# Side chains at the interface of a minibinder and a NifU domain

The surface that the binder covers is largely helical, a hydrophobic patch bordered by polar side chains and a cysteine-bearing loop. It belongs to the NIF system FeS cluster assembly NifU C-terminal domain-containing protein from the Parcubacteria group. Nothing here is measured: the structures and all effects on binding are a prediction model's presumably sensible guesses.

Target sequence: MQKNKSTNKNIIDQIKKEIDKLRPFIQEDGGDVEFVSFDKKTGTVEVELMGHCVGCPLSTITLKQGLEKNLQQAVPEVKEVIAI

Starting binder sequence: SFEEIKKYLKKLEKKAPPEIRKLIKEAIKVVEEALKNENNGMAFFKQALKLARLFKELEKKLNQ

Folding the sequences together gives this model.
Amino acid sequence: MQKNKSTNKNIIDQIKKEIDKLRPFIQEDGGDVEFVSFDKKTGTVEVELMGHCVGCPLSTITLKQGLEKNLQQAVPEVKEVIAI
Amino acid sequence: SFEEIKKYLKKLEKKAPPEIRKLIKEAIKVVEEALKNENNGMAFFKQALKLARLFKELEKKLNQ
């Protein structure tokens, strides 16, 4: 786990760690979130939203924006979050 | 953006039936609080969760 700042795997691990910090709050609402992918070229993180937050496009968009702001601040390589 | 969401909610409030207008007002207050916390990612995220829950409830009422 040395020198993990500059590799794509290290960036993904940072993203997963930050998502894990947020999961308890999402689970409190009866939902969940799972990391799917990160595209280093575009800075795009894909996540899957599960549970009670599924099936409402506006709710999904709102939650992804909250996730996006948090991830952008914690992981500079992140530019955008998309939710499926 | 949350600024765009706020504009949408204010327009929706003007046309909303009374039974859902209270819910829309609550959502607007949550957006305003989120905007106050844009530099605190955790605080912003918590408001975004609350807003997402309110939108789910709003959609349910509008689709009845």

The 64-residue binder has three helices and meets the target mainly through the third. Each candidate is made from the best design so far and compared with it.

## 1. Position 59

Changing E to L at position 59 is predicted to be harmless, though no improvement. Both side chains rest against target C56 from near the end of the third helix, so this contact does not seem to need a charge. The starting design is kept.

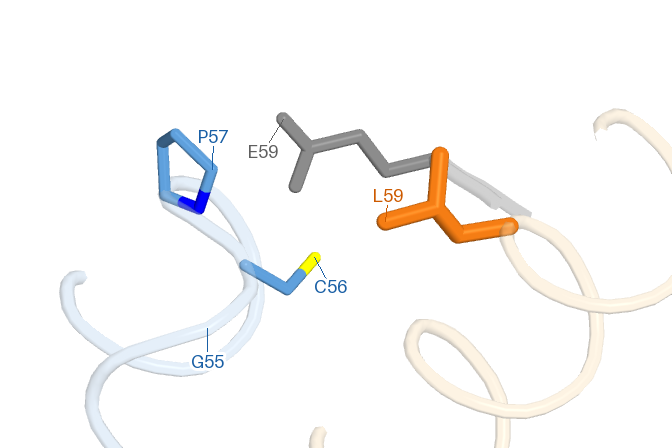
E to L at position 59, with the old side chain gray, the new one orange, and target G55, C56 and P57 blue. Here and below, any dashes link polar atoms that lie close in one sampled model; the description keeps to bonds found in a majority of the models.

## 2. Positions 46, 48, 51 and 56

This candidate combines K to E at position 46, A to G at 48, L to E at 51 and K to Q at 56, and is predicted to be very harmful. No reliable complex emerges. Originally, binder K46 lies against target F25, binder L51 meets target T62, and binder K56 hydrogen-bonds to the backbone of target H52. New charges may disturb these contacts and glycine may loosen the helix, but the effects cannot be separated.

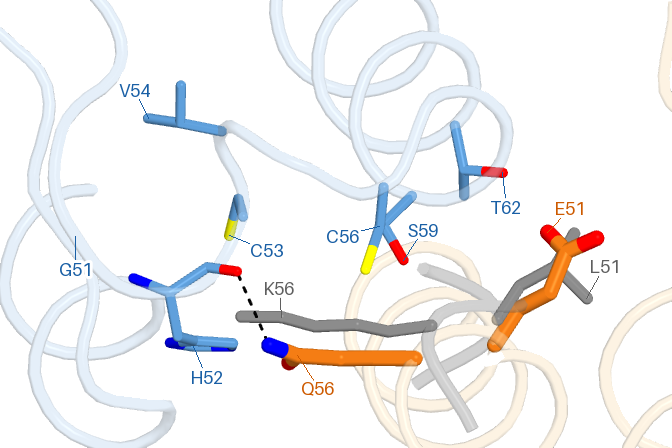
K to Q at position 56 and L to E at 51, near target H52, C56, S59 and T62.

## 3. Positions 39, 41, 52 and 56

Together, N to Q at position 39, G to H at 41, A to M at 52 and K to T at 56 are predicted to do great harm. The binder loses any dependable placement. Its small G41 and A52 ordinarily sit close enough for backbone hydrogen bonds, the former to target N70 and Q73, the latter to target S59. Larger residues plausibly obstruct that approach, although the other substitutions may contribute.

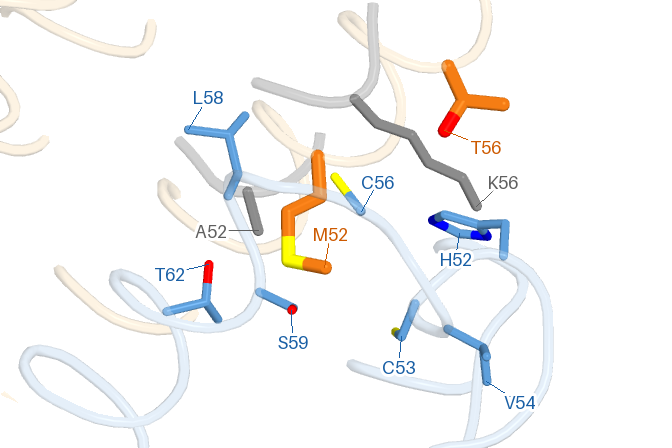
A to M at position 52 and K to T at 56, beside target H52, C56, S59 and T62.

## 4. Positions 39, 42, 45 and 46

With N to E at position 39, M to I at 42, F to H at 45 and K to L at 46, the predicted effect is severely harmful. The new contacts are too uncertain to read. In the starting design, binder F45 nestles among target L22, I26, L63, G66 and L67, while binder M42 covers target L22 and F25. Polar histidine in that oily pocket is a likely culprit, but it is not tested alone.

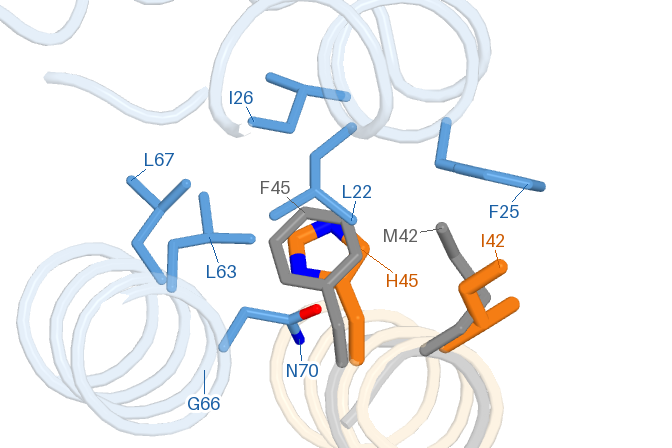
F to H at position 45 and M to I at 42, facing target L22, F25, I26, L63 and L67.

## 5. Position 5

The substitution of I to K at position 5, in the first helix, is predicted to be very helpful. Isoleucine only grazes target T62 and Q65, whereas lysine lies along T62 and hydrogen-bonds to Q65. A long carbon chain with a polar tip appears to suit this polar rim.

Packing also spreads elsewhere: binder Y8 reaches target L58, binder F45 reaches target F25, and binder A52 reaches target L63. This candidate becomes the best design so far.

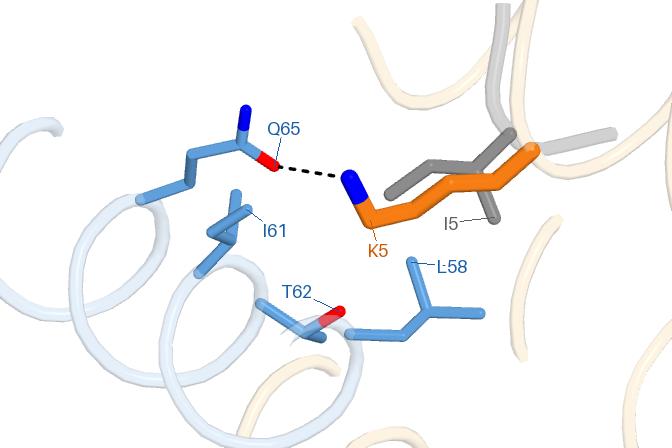
I to K at position 5, with target L58, I61, T62 and Q65.

## 6. Positions 42, 52, 55 and 59

Combining M to A at position 42, A to G at 52, F to Y at 55 and E to F at 59 is predicted to be highly harmful, and no trustworthy arrangement results. The first two substitutions trim side chains that touch the target, at L22 and around T62 respectively. The others add bulk near target L58 and C56. Lost packing, crowding or a floppier helix could each be responsible.

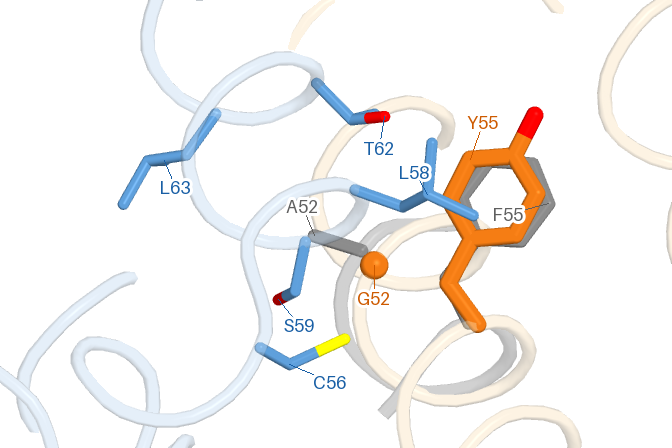
F to Y at position 55 and A to G at 52, opposite target L58, S59, T62 and L63.

## 7. Position 56

Going from K to R at position 56 is predicted to be harmless, with no clear gain. Arginine retains lysine's contacts with target H52 and adds a salt bridge to target D29, a hydrogen bond to S59 and packing against C56 and S59. Binder L49 also meets target D29. The richer contacts do not explain the unchanged outcome, and lysine stays.

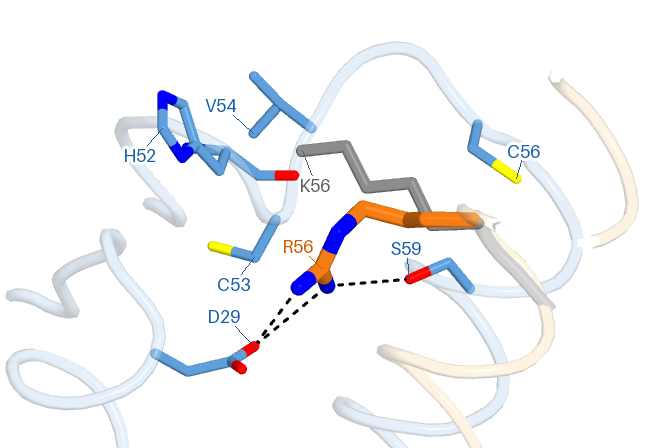
K to R at position 56, among target D29, H52, C56 and S59.

## 8. Position 51

On its own, L to H at position 51 is predicted to be very harmful. Leucine leans on target T62; with histidine, the binder has no convincing bound position. The size of the loss is surprising for so modest a contact. Since glutamate here also belongs to a poor candidate, a nonpolar side chain may be needed, perhaps partly for the binder's own fold.

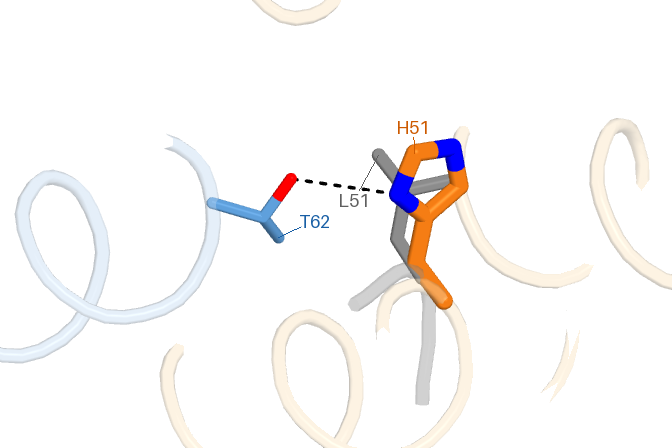
L to H at position 51, next to target T62.

## 9. Position 62

Near the binder's C terminus, L to M at position 62 is predicted to be neutral. Neither residue holds a contact with the target. Binder Y8 slips away from target L58 at no evident cost, and the substitution is not kept.

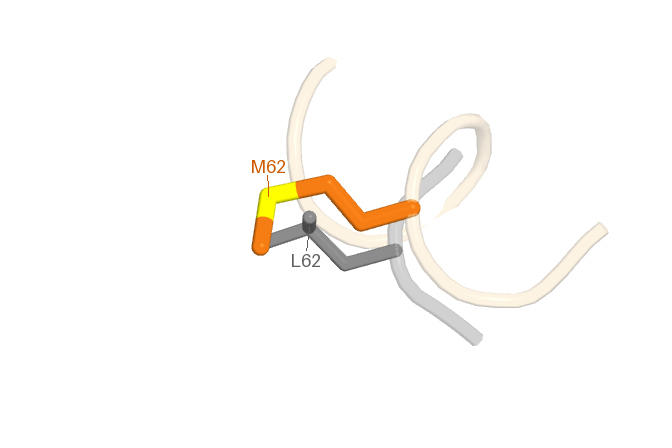
L to M at position 62, with no target residue close enough to draw.

## 10. Position 52

For A to E at position 52, the prediction is strongly harmful, and the complex cannot be modelled with confidence. Alanine fits closely against target S59, T62 and L63, where glutamate probably finds neither room nor a partner for its charge. The poor candidates carrying methionine or glycine here are consistent with a need for a small, helix-favoring residue.

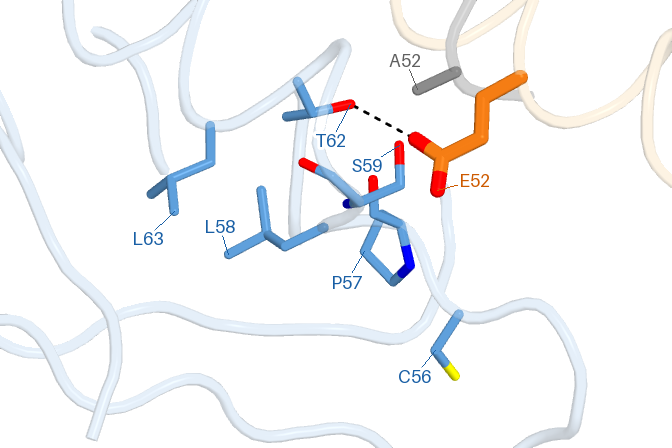
A to E at position 52, against target S59, T62 and L63.

## 11. Position 27

In the second helix, A to M at position 27 is predicted to be harmless. Neither side chain engages the target consistently. A hydrogen bond appears between binder K5 and target T62 without clear benefit, so the best design so far is unchanged.

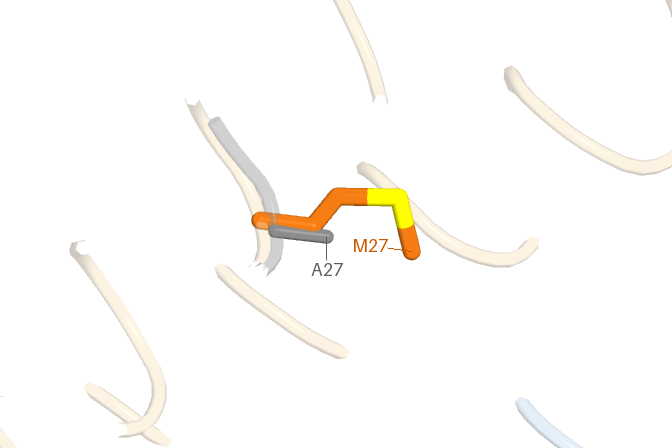
A to M at position 27, with no target residue near enough to show.

## 12. Positions 11, 27, 56 and 61

The set of K to R at position 11, A to M at 27, K to R at 56 and K to M at 61 is predicted to be helpful. Of these, only R56 steadily touches the target, again bridging to D29 and hydrogen-bonding to H52 and S59. Binder L49 gains target D29, while binder Y8 loses target L58 and binder F55 loses target T62.

R56 and M27 are each neutral alone, so the gain may come from the other substitutions or from the combination; the contacts do not settle it. All four join K5 in the best design so far.

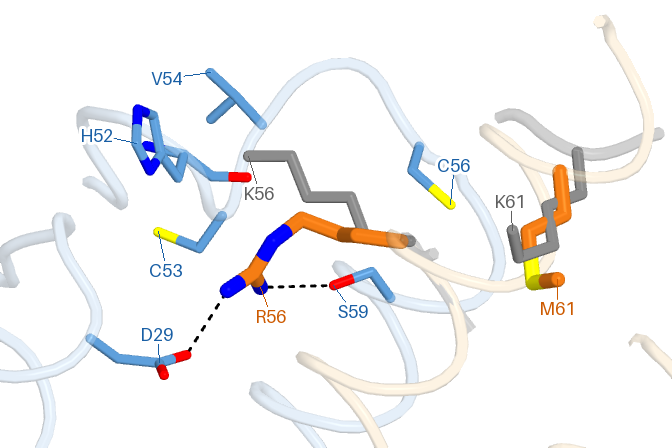
K to R at position 56 and K to M at 61, with target D29, H52, C56 and S59.

## 13. Position 45

A change of F to M at position 45 is predicted to be very harmful. Methionine still touches target L22, I26, G66 and L67, but gives up F25 and L63. Binder L49 trades target D29 for target L63, which binder A52 no longer reaches. A flexible chain apparently fills this pocket less well than a broad ring.

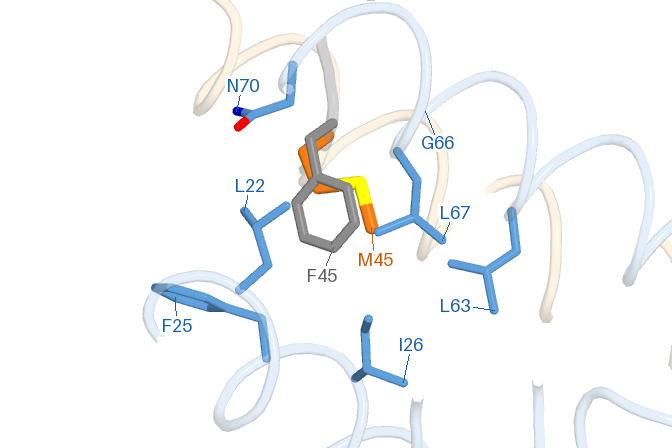
F to M at position 45, amid target L22, F25, I26, L63 and L67.

## 14. Position 49

The candidate with L to F at position 49 is predicted to be harmful. Both residues contact target F25, I26 and D29, so the partners alone offer no explanation. The rigid ring may fit the space less comfortably than leucine.

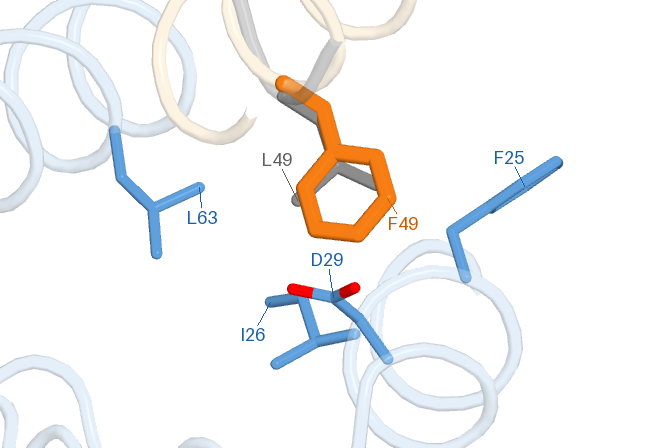
L to F at position 49, alongside target F25, I26, D29 and L63.

## 15. Position 8

Exchanging Y to M at position 8 is predicted to make little difference. In the best design so far, tyrosine merely brushes target L58, and methionine makes no lasting contact. There seems to be little to lose at this edge, and tyrosine remains.

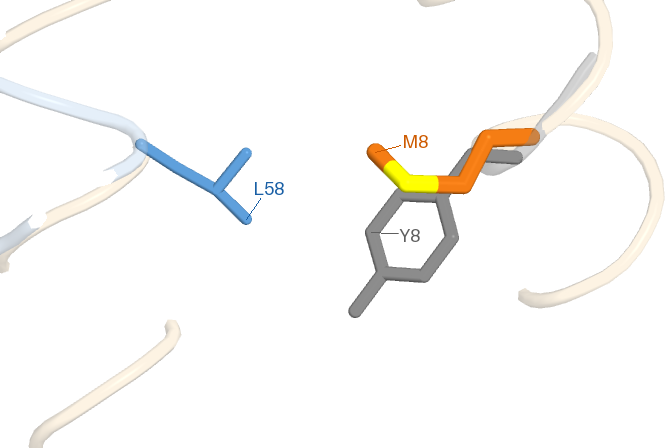
Y to M at position 8, near target L58.

## 16. Position 45

For F to W at position 45, a harmful effect is predicted, though milder than with methionine. Tryptophan keeps phenylalanine's packing partners and adds a hydrogen bond to the backbone of target L22. Binder L49 again shifts from target D29 to L63. The larger ring may crowd the pocket enough to outweigh the new bond.

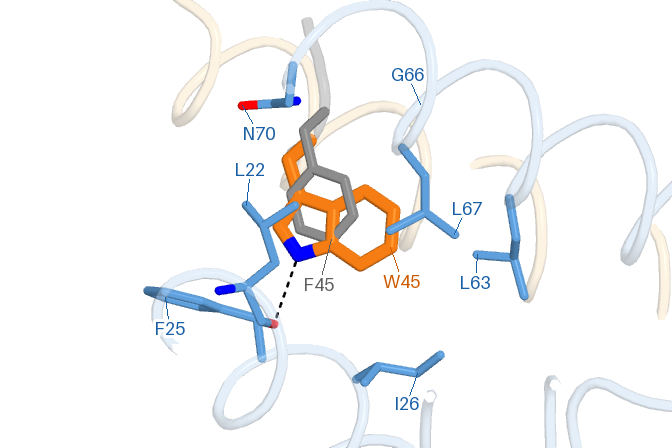
F to W at position 45, surrounded by target L22, F25, I26, L63 and L67.

## What the predictions favor

The best design overall is candidate 12, predicted to bind far better than the start. It carries K5, R11, M27, R56 and M61.

Final sequence: SFEEKKKYLKRLEKKAPPEIRKLIKEMIKVVEEALKNENNGMAFFKQALKLARLFRELEKMLNQ

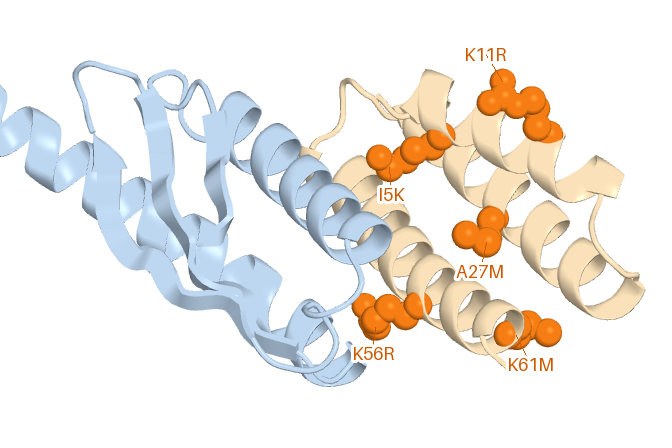
The final complex, with the target pale blue, the binder pale orange and the side chains that differ from the start as orange spheres.

The predictions favor a third helix that matches the target's hydrophobic patch in size as well as chemistry: phenylalanine at binder position 45, leucine at 49 and 51, and alanine at 52. Binder G41, M42 and F55 also line the interface, though none is tested alone.

At the polar rim, the clearest predicted gain comes from lysine at position 5, which reaches target T62 and Q65. Binder R53 pairs with target D29, and either lysine or arginine serves at position 56, with arginine present in the best combination. Positions 8, 27, 59 and 62 tolerate the single substitutions tried.

The predictions argue against bulk or charge at 52, polar residues at 51, a phenyl ring at 49, and a slimmer or larger replacement at 45. On this surface, a close fit appears to matter more than an added contact.